Mutations in a helical minibinder against a VapC45 PIN-like domain protein

The starting design is a 66-residue minibinder with two helices, the second of which lies across a helical patch of the target, a VapC45 PIN-like domain-containing protein from Gemmatimonadota. All structures and binding outcomes here are computed predictions, and none comes from an experiment.

Target sequence, possibly a single domain of the protein: MAEPGGLTFLFDENMPQRLATAMRTHMGERTTHVYDHFGRGGVLDPEVLRVVGENGWFLVSRDRRILRRAPERALIEEFGTGAFFLKDTLDDFCSIARALIHNWPEIKRIARGRERPFVFLIRERGVVRLENRHIR

Starting binder: SNPNDGALLAELERQLVPVQAAIDEQIAKNRRRPSDRANDILIFLYIREAYIVEAMEEARARMAAQ

Predicted complex (target, then binder):
């Protein structure tokens, strides 16, 4: 039996909120944002990772520093998180939006087909798996 | 090869040119006058660009599978 429902993506606080809204309204995607889901900002990484894991959602974020912290890496494993991080040079609205929209079919293919947990990097063109759980 | 896919690819390449020109123009406008509406226009253009590029990639894949 195929998995029920569609794929849901939570955009972390550092992602443009309007981009999540526009992808929902113009592309029909199930994209939401920390500000919309929690009703506030300043939500700590463990809480975000817990919500994503418990709901079977996927995280989209710009903050790769999360991957350098042992407690946060452990939470990805514990909650079975599927996560996509933008390359750090994608740091303005235009570059973020273009990269995310162009790679979106591949992102959905990965989310649908890959066993969680996983971490992928989104580039201008292409999505690549980050396989080293002990990033420094 | 499938000649219909070749013609489709050529047509999509023609459609892509004005979309990319509109993107470049809109980026320049957004730098001068940033706004939420200007960002919405860019998102729409990026969606259109991505649709065209995806269709081109699909046509190329069908041609390569021969």

Early in helix 2, binder D36 and D40 form salt bridges with target R18. In the middle, binder N39, L42, I43, Y46, I47 and A50 cover a largely nonpolar surface that includes target L19, A22, M27, F93, C94, A97 and I101. Farther along, binder E49 pairs with target R98 and H102, and binder E54 rests on target P105. Each design is made from and compared with the best so far, the incumbent.

The first design, I27Q in helix 1, gives a predicted gain and becomes the incumbent. The isoleucine only grazes target C94, and the glutamine grazes both C94 and R98. Binder D40 stops packing against target R18 but keeps its salt bridge. A polar side chain may suit this edge of the interface, though such light contacts explain little.

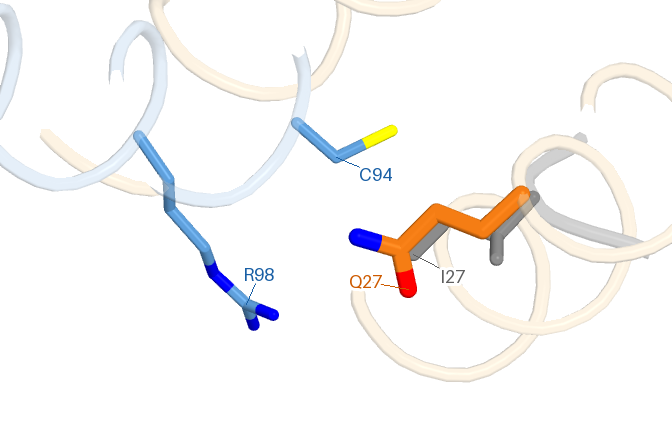
I27Q beside target C94 and R98, with the old side chain gray, the new one orange and target residues blue. These views use one predicted model apiece and draw its polar contacts as dashes; a bond that most other predictions lack is treated as absent in the text.

D40Q, in helix 2, is a predicted loss. The aspartate forms a salt bridge with target R18, whereas the neutral glutamine finds no lasting partner. Removing the charge pair is the likely cost.

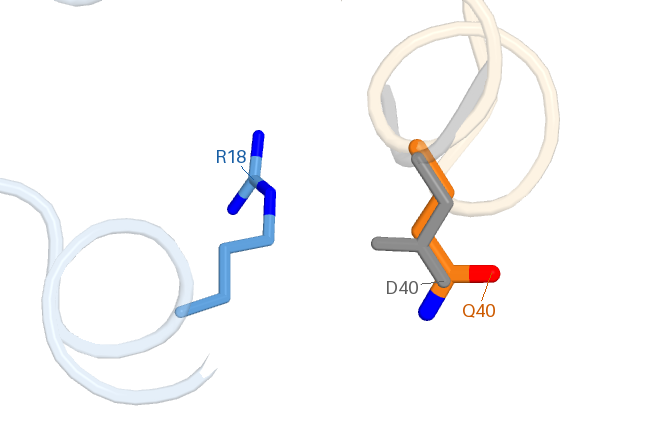
D40Q with target R18.

Combining I43H and I47V in helix 2 brings a large predicted loss. In the incumbent, I43 sits against target L19, A22 and F93, and I47 against target M27 and I101; the variant cannot be placed reliably on the target. A polar histidine and a shorter valine could each fit this nonpolar surface poorly, and their effects cannot be separated.

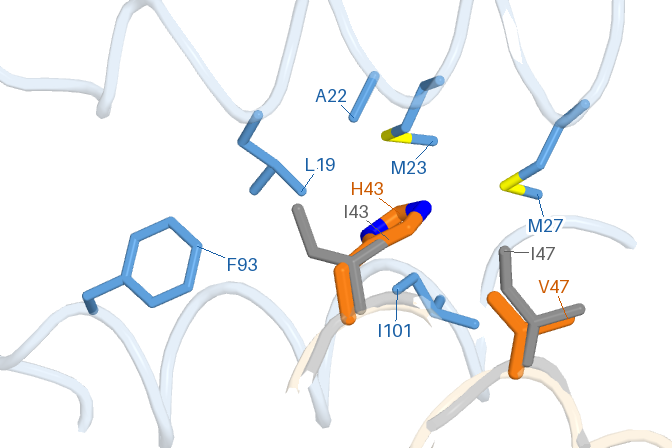
I43H and I47V laid onto the incumbent's pose, with target L19, A22, M23, M27, F93 and I101.

For Y46Q with V53T, both in helix 2, the result is a predicted loss. The tyrosine spans target C94, A97, R98 and I101, while the valine just brushes target H102. Neither replacement holds a contact, and the binder sits differently. Losing the broad aromatic ring seems the likelier cause, but the two mutations come together.

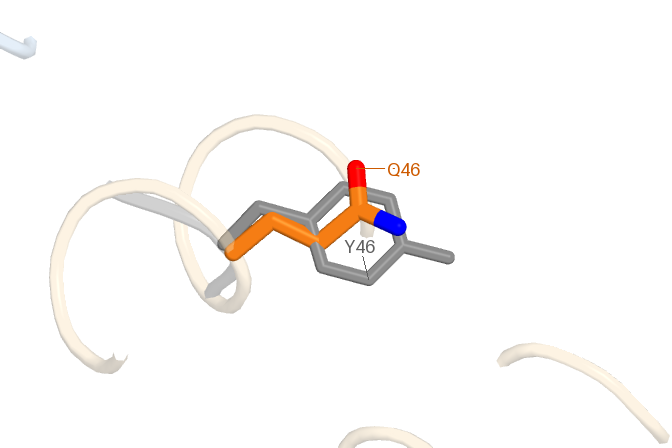
Y46Q with the old binder laid onto the new pose and no target residue near enough to draw.

N2S leaves the prediction essentially unchanged and is not kept. The position lies in a loop at the binder's N-terminus, where neither asparagine nor serine engages the target.

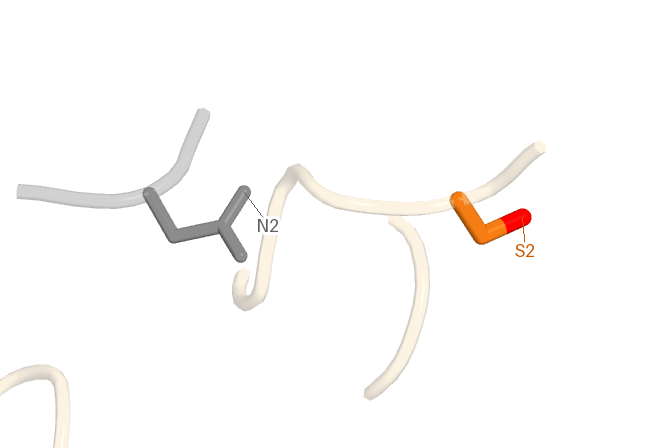
N2S with the old binder laid onto the new pose and no target residue within drawing range.

Pairing I23Y in helix 1 with E49H in helix 2 produces a large predicted loss. Binder I23 only skims target R98, but E49 forms a salt bridge with that arginine and both packs against and hydrogen-bonds to target H102. The variant has no dependable binding position. Histidine cannot supply the negative charge, which may be the trouble, although the bulky tyrosine could contribute.

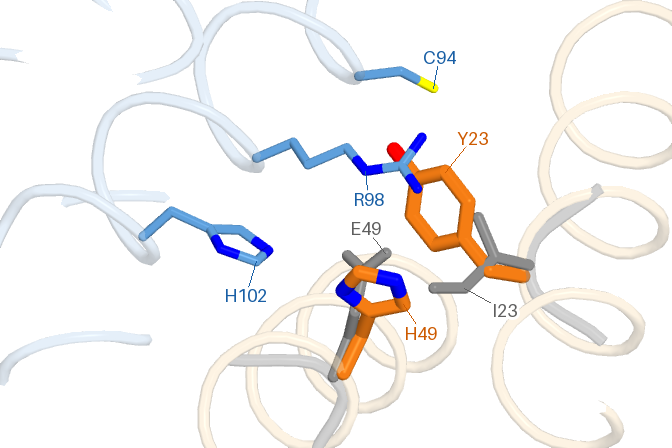
E49H and I23Y laid onto the incumbent's pose, with target C94, R98 and H102.

D36V comes out as a predicted loss. This helix 2 aspartate lies against target R18 and pairs with its charge. The short, branched valine does neither, which probably loosens that end of the interface.

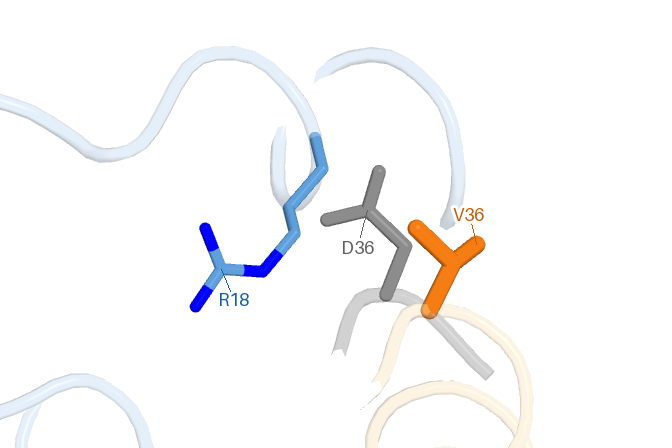
D36V with target R18.

With N30R, in helix 1, the design makes a large predicted gain. The asparagine has no stable contact with the target, whereas the arginine reaches target F93 and C94. No salt bridge appears, so the benefit plausibly comes from the long side chain covering nonpolar surface and giving helix 1 a firmer part in the interface. The incumbent now carries I27Q and N30R.

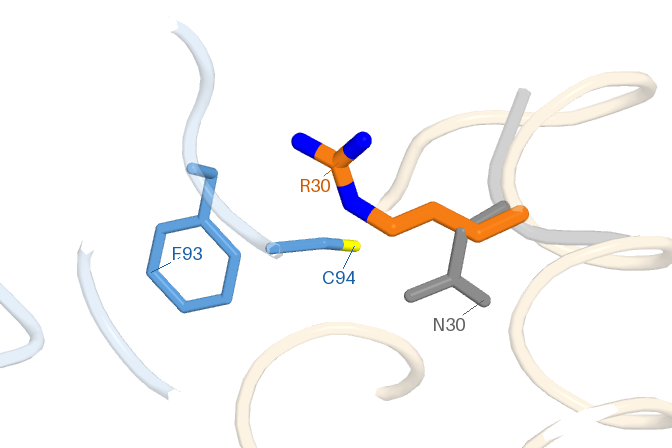
N30R with target F93 and C94.

R30I together with D36L yields a predicted loss. Isoleucine keeps the contact with target C94 but gives up F93, and leucine still leans on target R18 but cannot form the salt bridge. Binder F44 picks up a contact with target H26, evidently too little to compensate. Either mutation, or both, could be responsible.

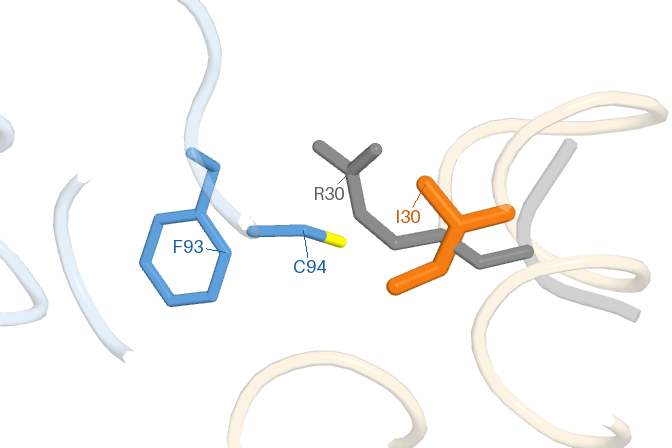
R30I with target F93 and C94.

F44L and E54H, both in helix 2, deliver a predicted gain. The leucine settles against target H26, where the incumbent's phenylalanine has no persistent contact. The glutamate at 54 barely reaches target P105 in the incumbent, while the histidine packs against it and hydrogen-bonds to the backbone of target H102. Both mutations add contacts, so neither takes sole credit, and both join the incumbent.

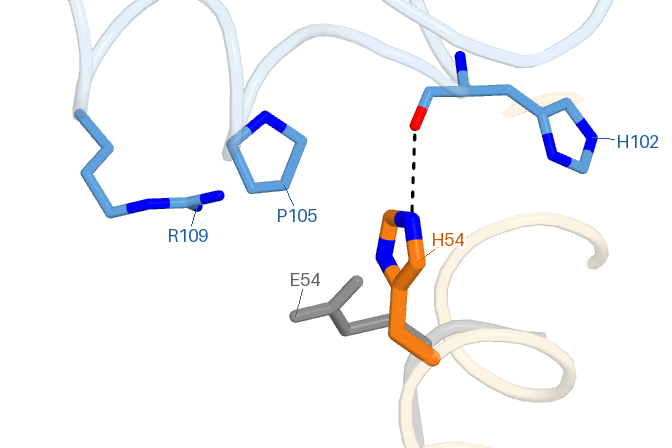
E54H with target H102, P105 and R109.

R60E makes no appreciable difference to the prediction, and the incumbent stays. Near the end of helix 2, neither side chain holds on to the target, which is probably why even a charge reversal is tolerated.

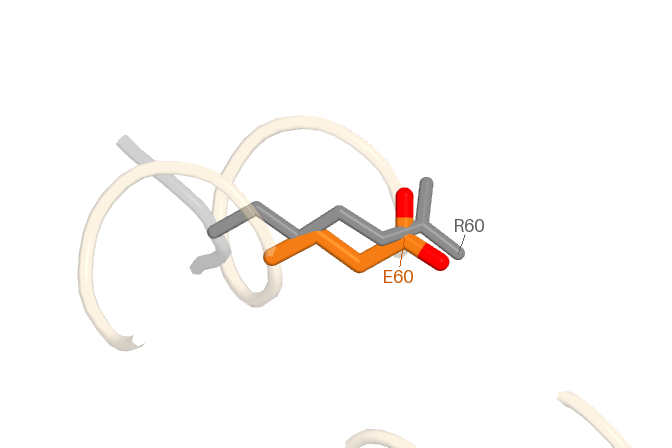
R60E, with no target residue close enough to draw.

Y46K on its own causes a large predicted loss. The tyrosine covers target C94, A97, R98 and I101, and with lysine the binder finds no convincing placement. Lysine lacks the flat ring and would bring a positive charge near target R98. Since the design with neutral glutamine here also loses, the missing ring is the explanation that fits both.

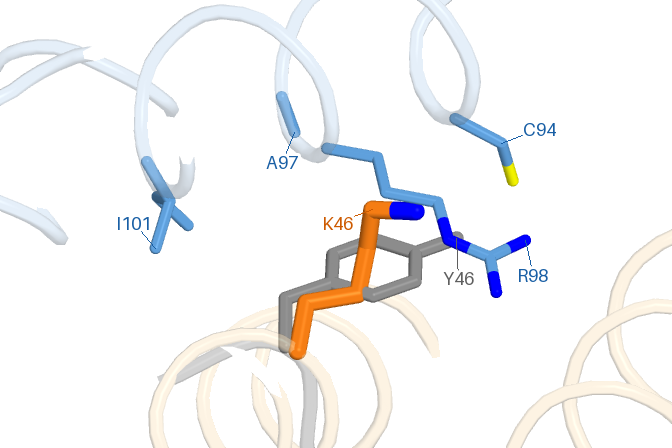
Y46K laid onto the incumbent's pose, with target C94, A97, R98 and I101.

The helix 2 pair I43L and A50Y amounts to a large predicted loss. Leucine retains target L19, A22 and F93 but trades I101 for R18. The small alanine fits against target I101 and H102, whereas tyrosine meets M27, I101 and P105. Binder I47 gains target A22 and H26, but both it and binder Y46 lose target I101, and binder E49 loses its hydrogen bond to target H102. The larger residue at 50 may be wedging its neighbours out of place, though the altered branching at 43 may also matter.

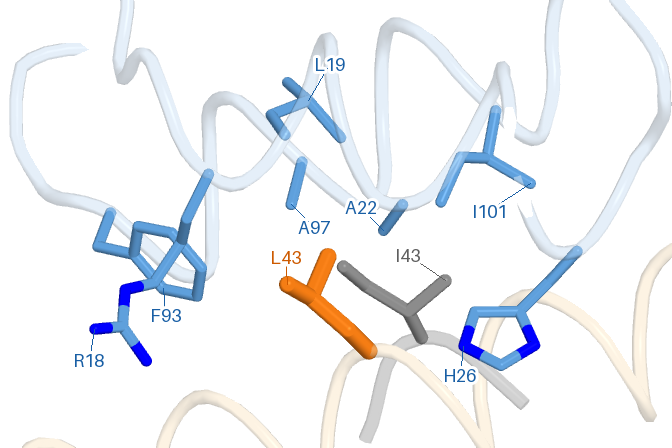
I43L with target R18, L19, A22, H26, F93, A97 and I101.

D36Y is neither a predicted gain nor a loss, so the aspartate stays. Tyrosine gives up the salt bridge but still lies against target R18. Aromatic rings often pack well with arginine, which may offset the missing charge. That would fit valine, which loses the contact in an earlier incumbent; leucine keeps it, but cannot be judged apart from R30I.

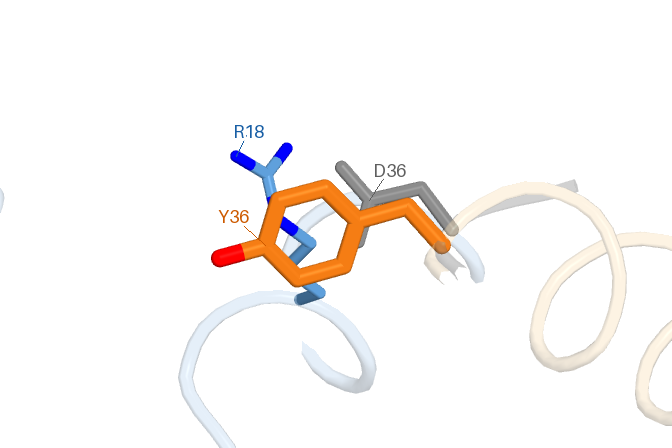
D36Y with target R18.

H54P leads to a large predicted loss. The histidine packs against target P105 and bonds to the backbone of target H102, while the proline variant has no reliable bound arrangement. Proline cannot donate that hydrogen bond and tends to break helices. Because earlier designs tolerate a glutamate that hardly touches the target, distortion of helix 2 is the more likely reason.

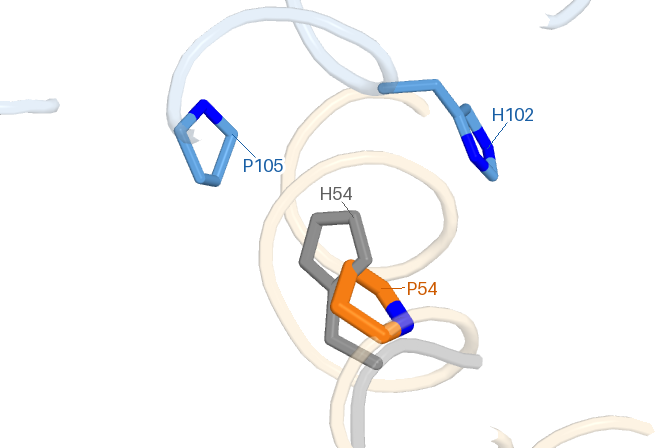
H54P laid onto the incumbent's pose, with target H102 and P105.

Placing N39W and I43W in helix 2 results in a predicted loss. Position 39 keeps target F93 and adds A97. Position 43 keeps target L19, A22 and I101, leaves F93, and spreads to M23, H26 and M27. Elsewhere, binder I23 meets target R98, and target R125 gains a salt bridge from binder E49 and packing from V53. In exchange, binder D36, L44 and I47 stop packing against target R18, H26 and M27, respectively. The added bulk seems to disturb the existing fit by more than the new contacts repay.

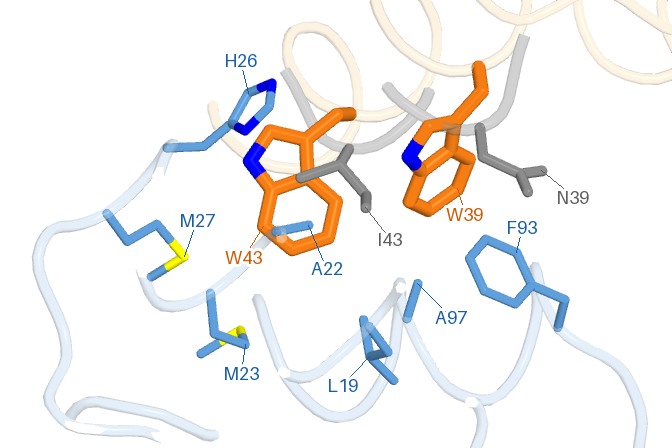
I43W and N39W with target L19, A22, M23, H26, M27, F93 and A97.

The best design of the series carries I27Q, N30R, F44L and E54H. It shows a large predicted gain over the start, and its interface is modelled with confidence.

Final binder: SNPNDGALLAELERQLVPVQAAIDEQQAKRRRRPSDRANDILILLYIREAYIVHAMEEARARMAAQ

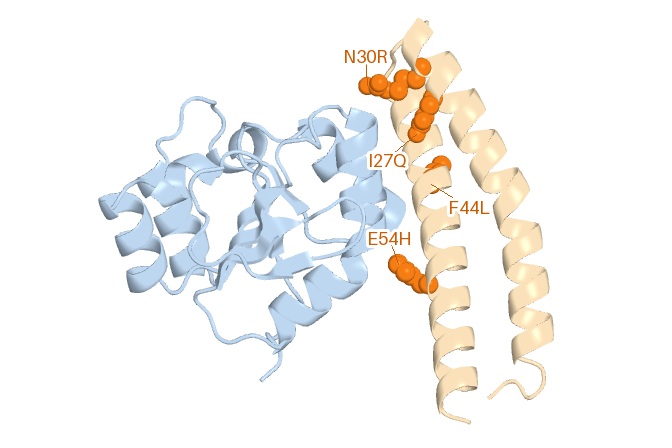
The whole final complex, with the target pale blue, the binder pale orange and the side chains that differ from the start as orange spheres.

Against this target, the predictions favor a closely fitted nonpolar core on helix 2: isoleucines at binder 43 and 47, tyrosine at 46 and a small alanine at 50, gathered around target I101. The evidence is most direct for Y46, since the others change only in pairs. From helix 1, they favor a long arginine at 30 reaching target F93 and C94, with a polar glutamine at 27.

Around that core, the preferred designs keep glutamate at binder 49 for target R98 and H102, and combine leucine at 44 against target H26 with histidine at 54 against target H102 and P105. Target R18 is served about equally by aspartate or tyrosine at binder 36. Aspartate is also preferred to glutamine at binder 40, although its salt bridge is not among the final contacts.

Binder positions 2 and 60 tolerate the mutations tried. The predictions disfavor polar or positively charged replacements in the core, oversized rings among positions 39, 43 and 50, a residue at 36 that loses touch with target R18, and proline within the binding helix.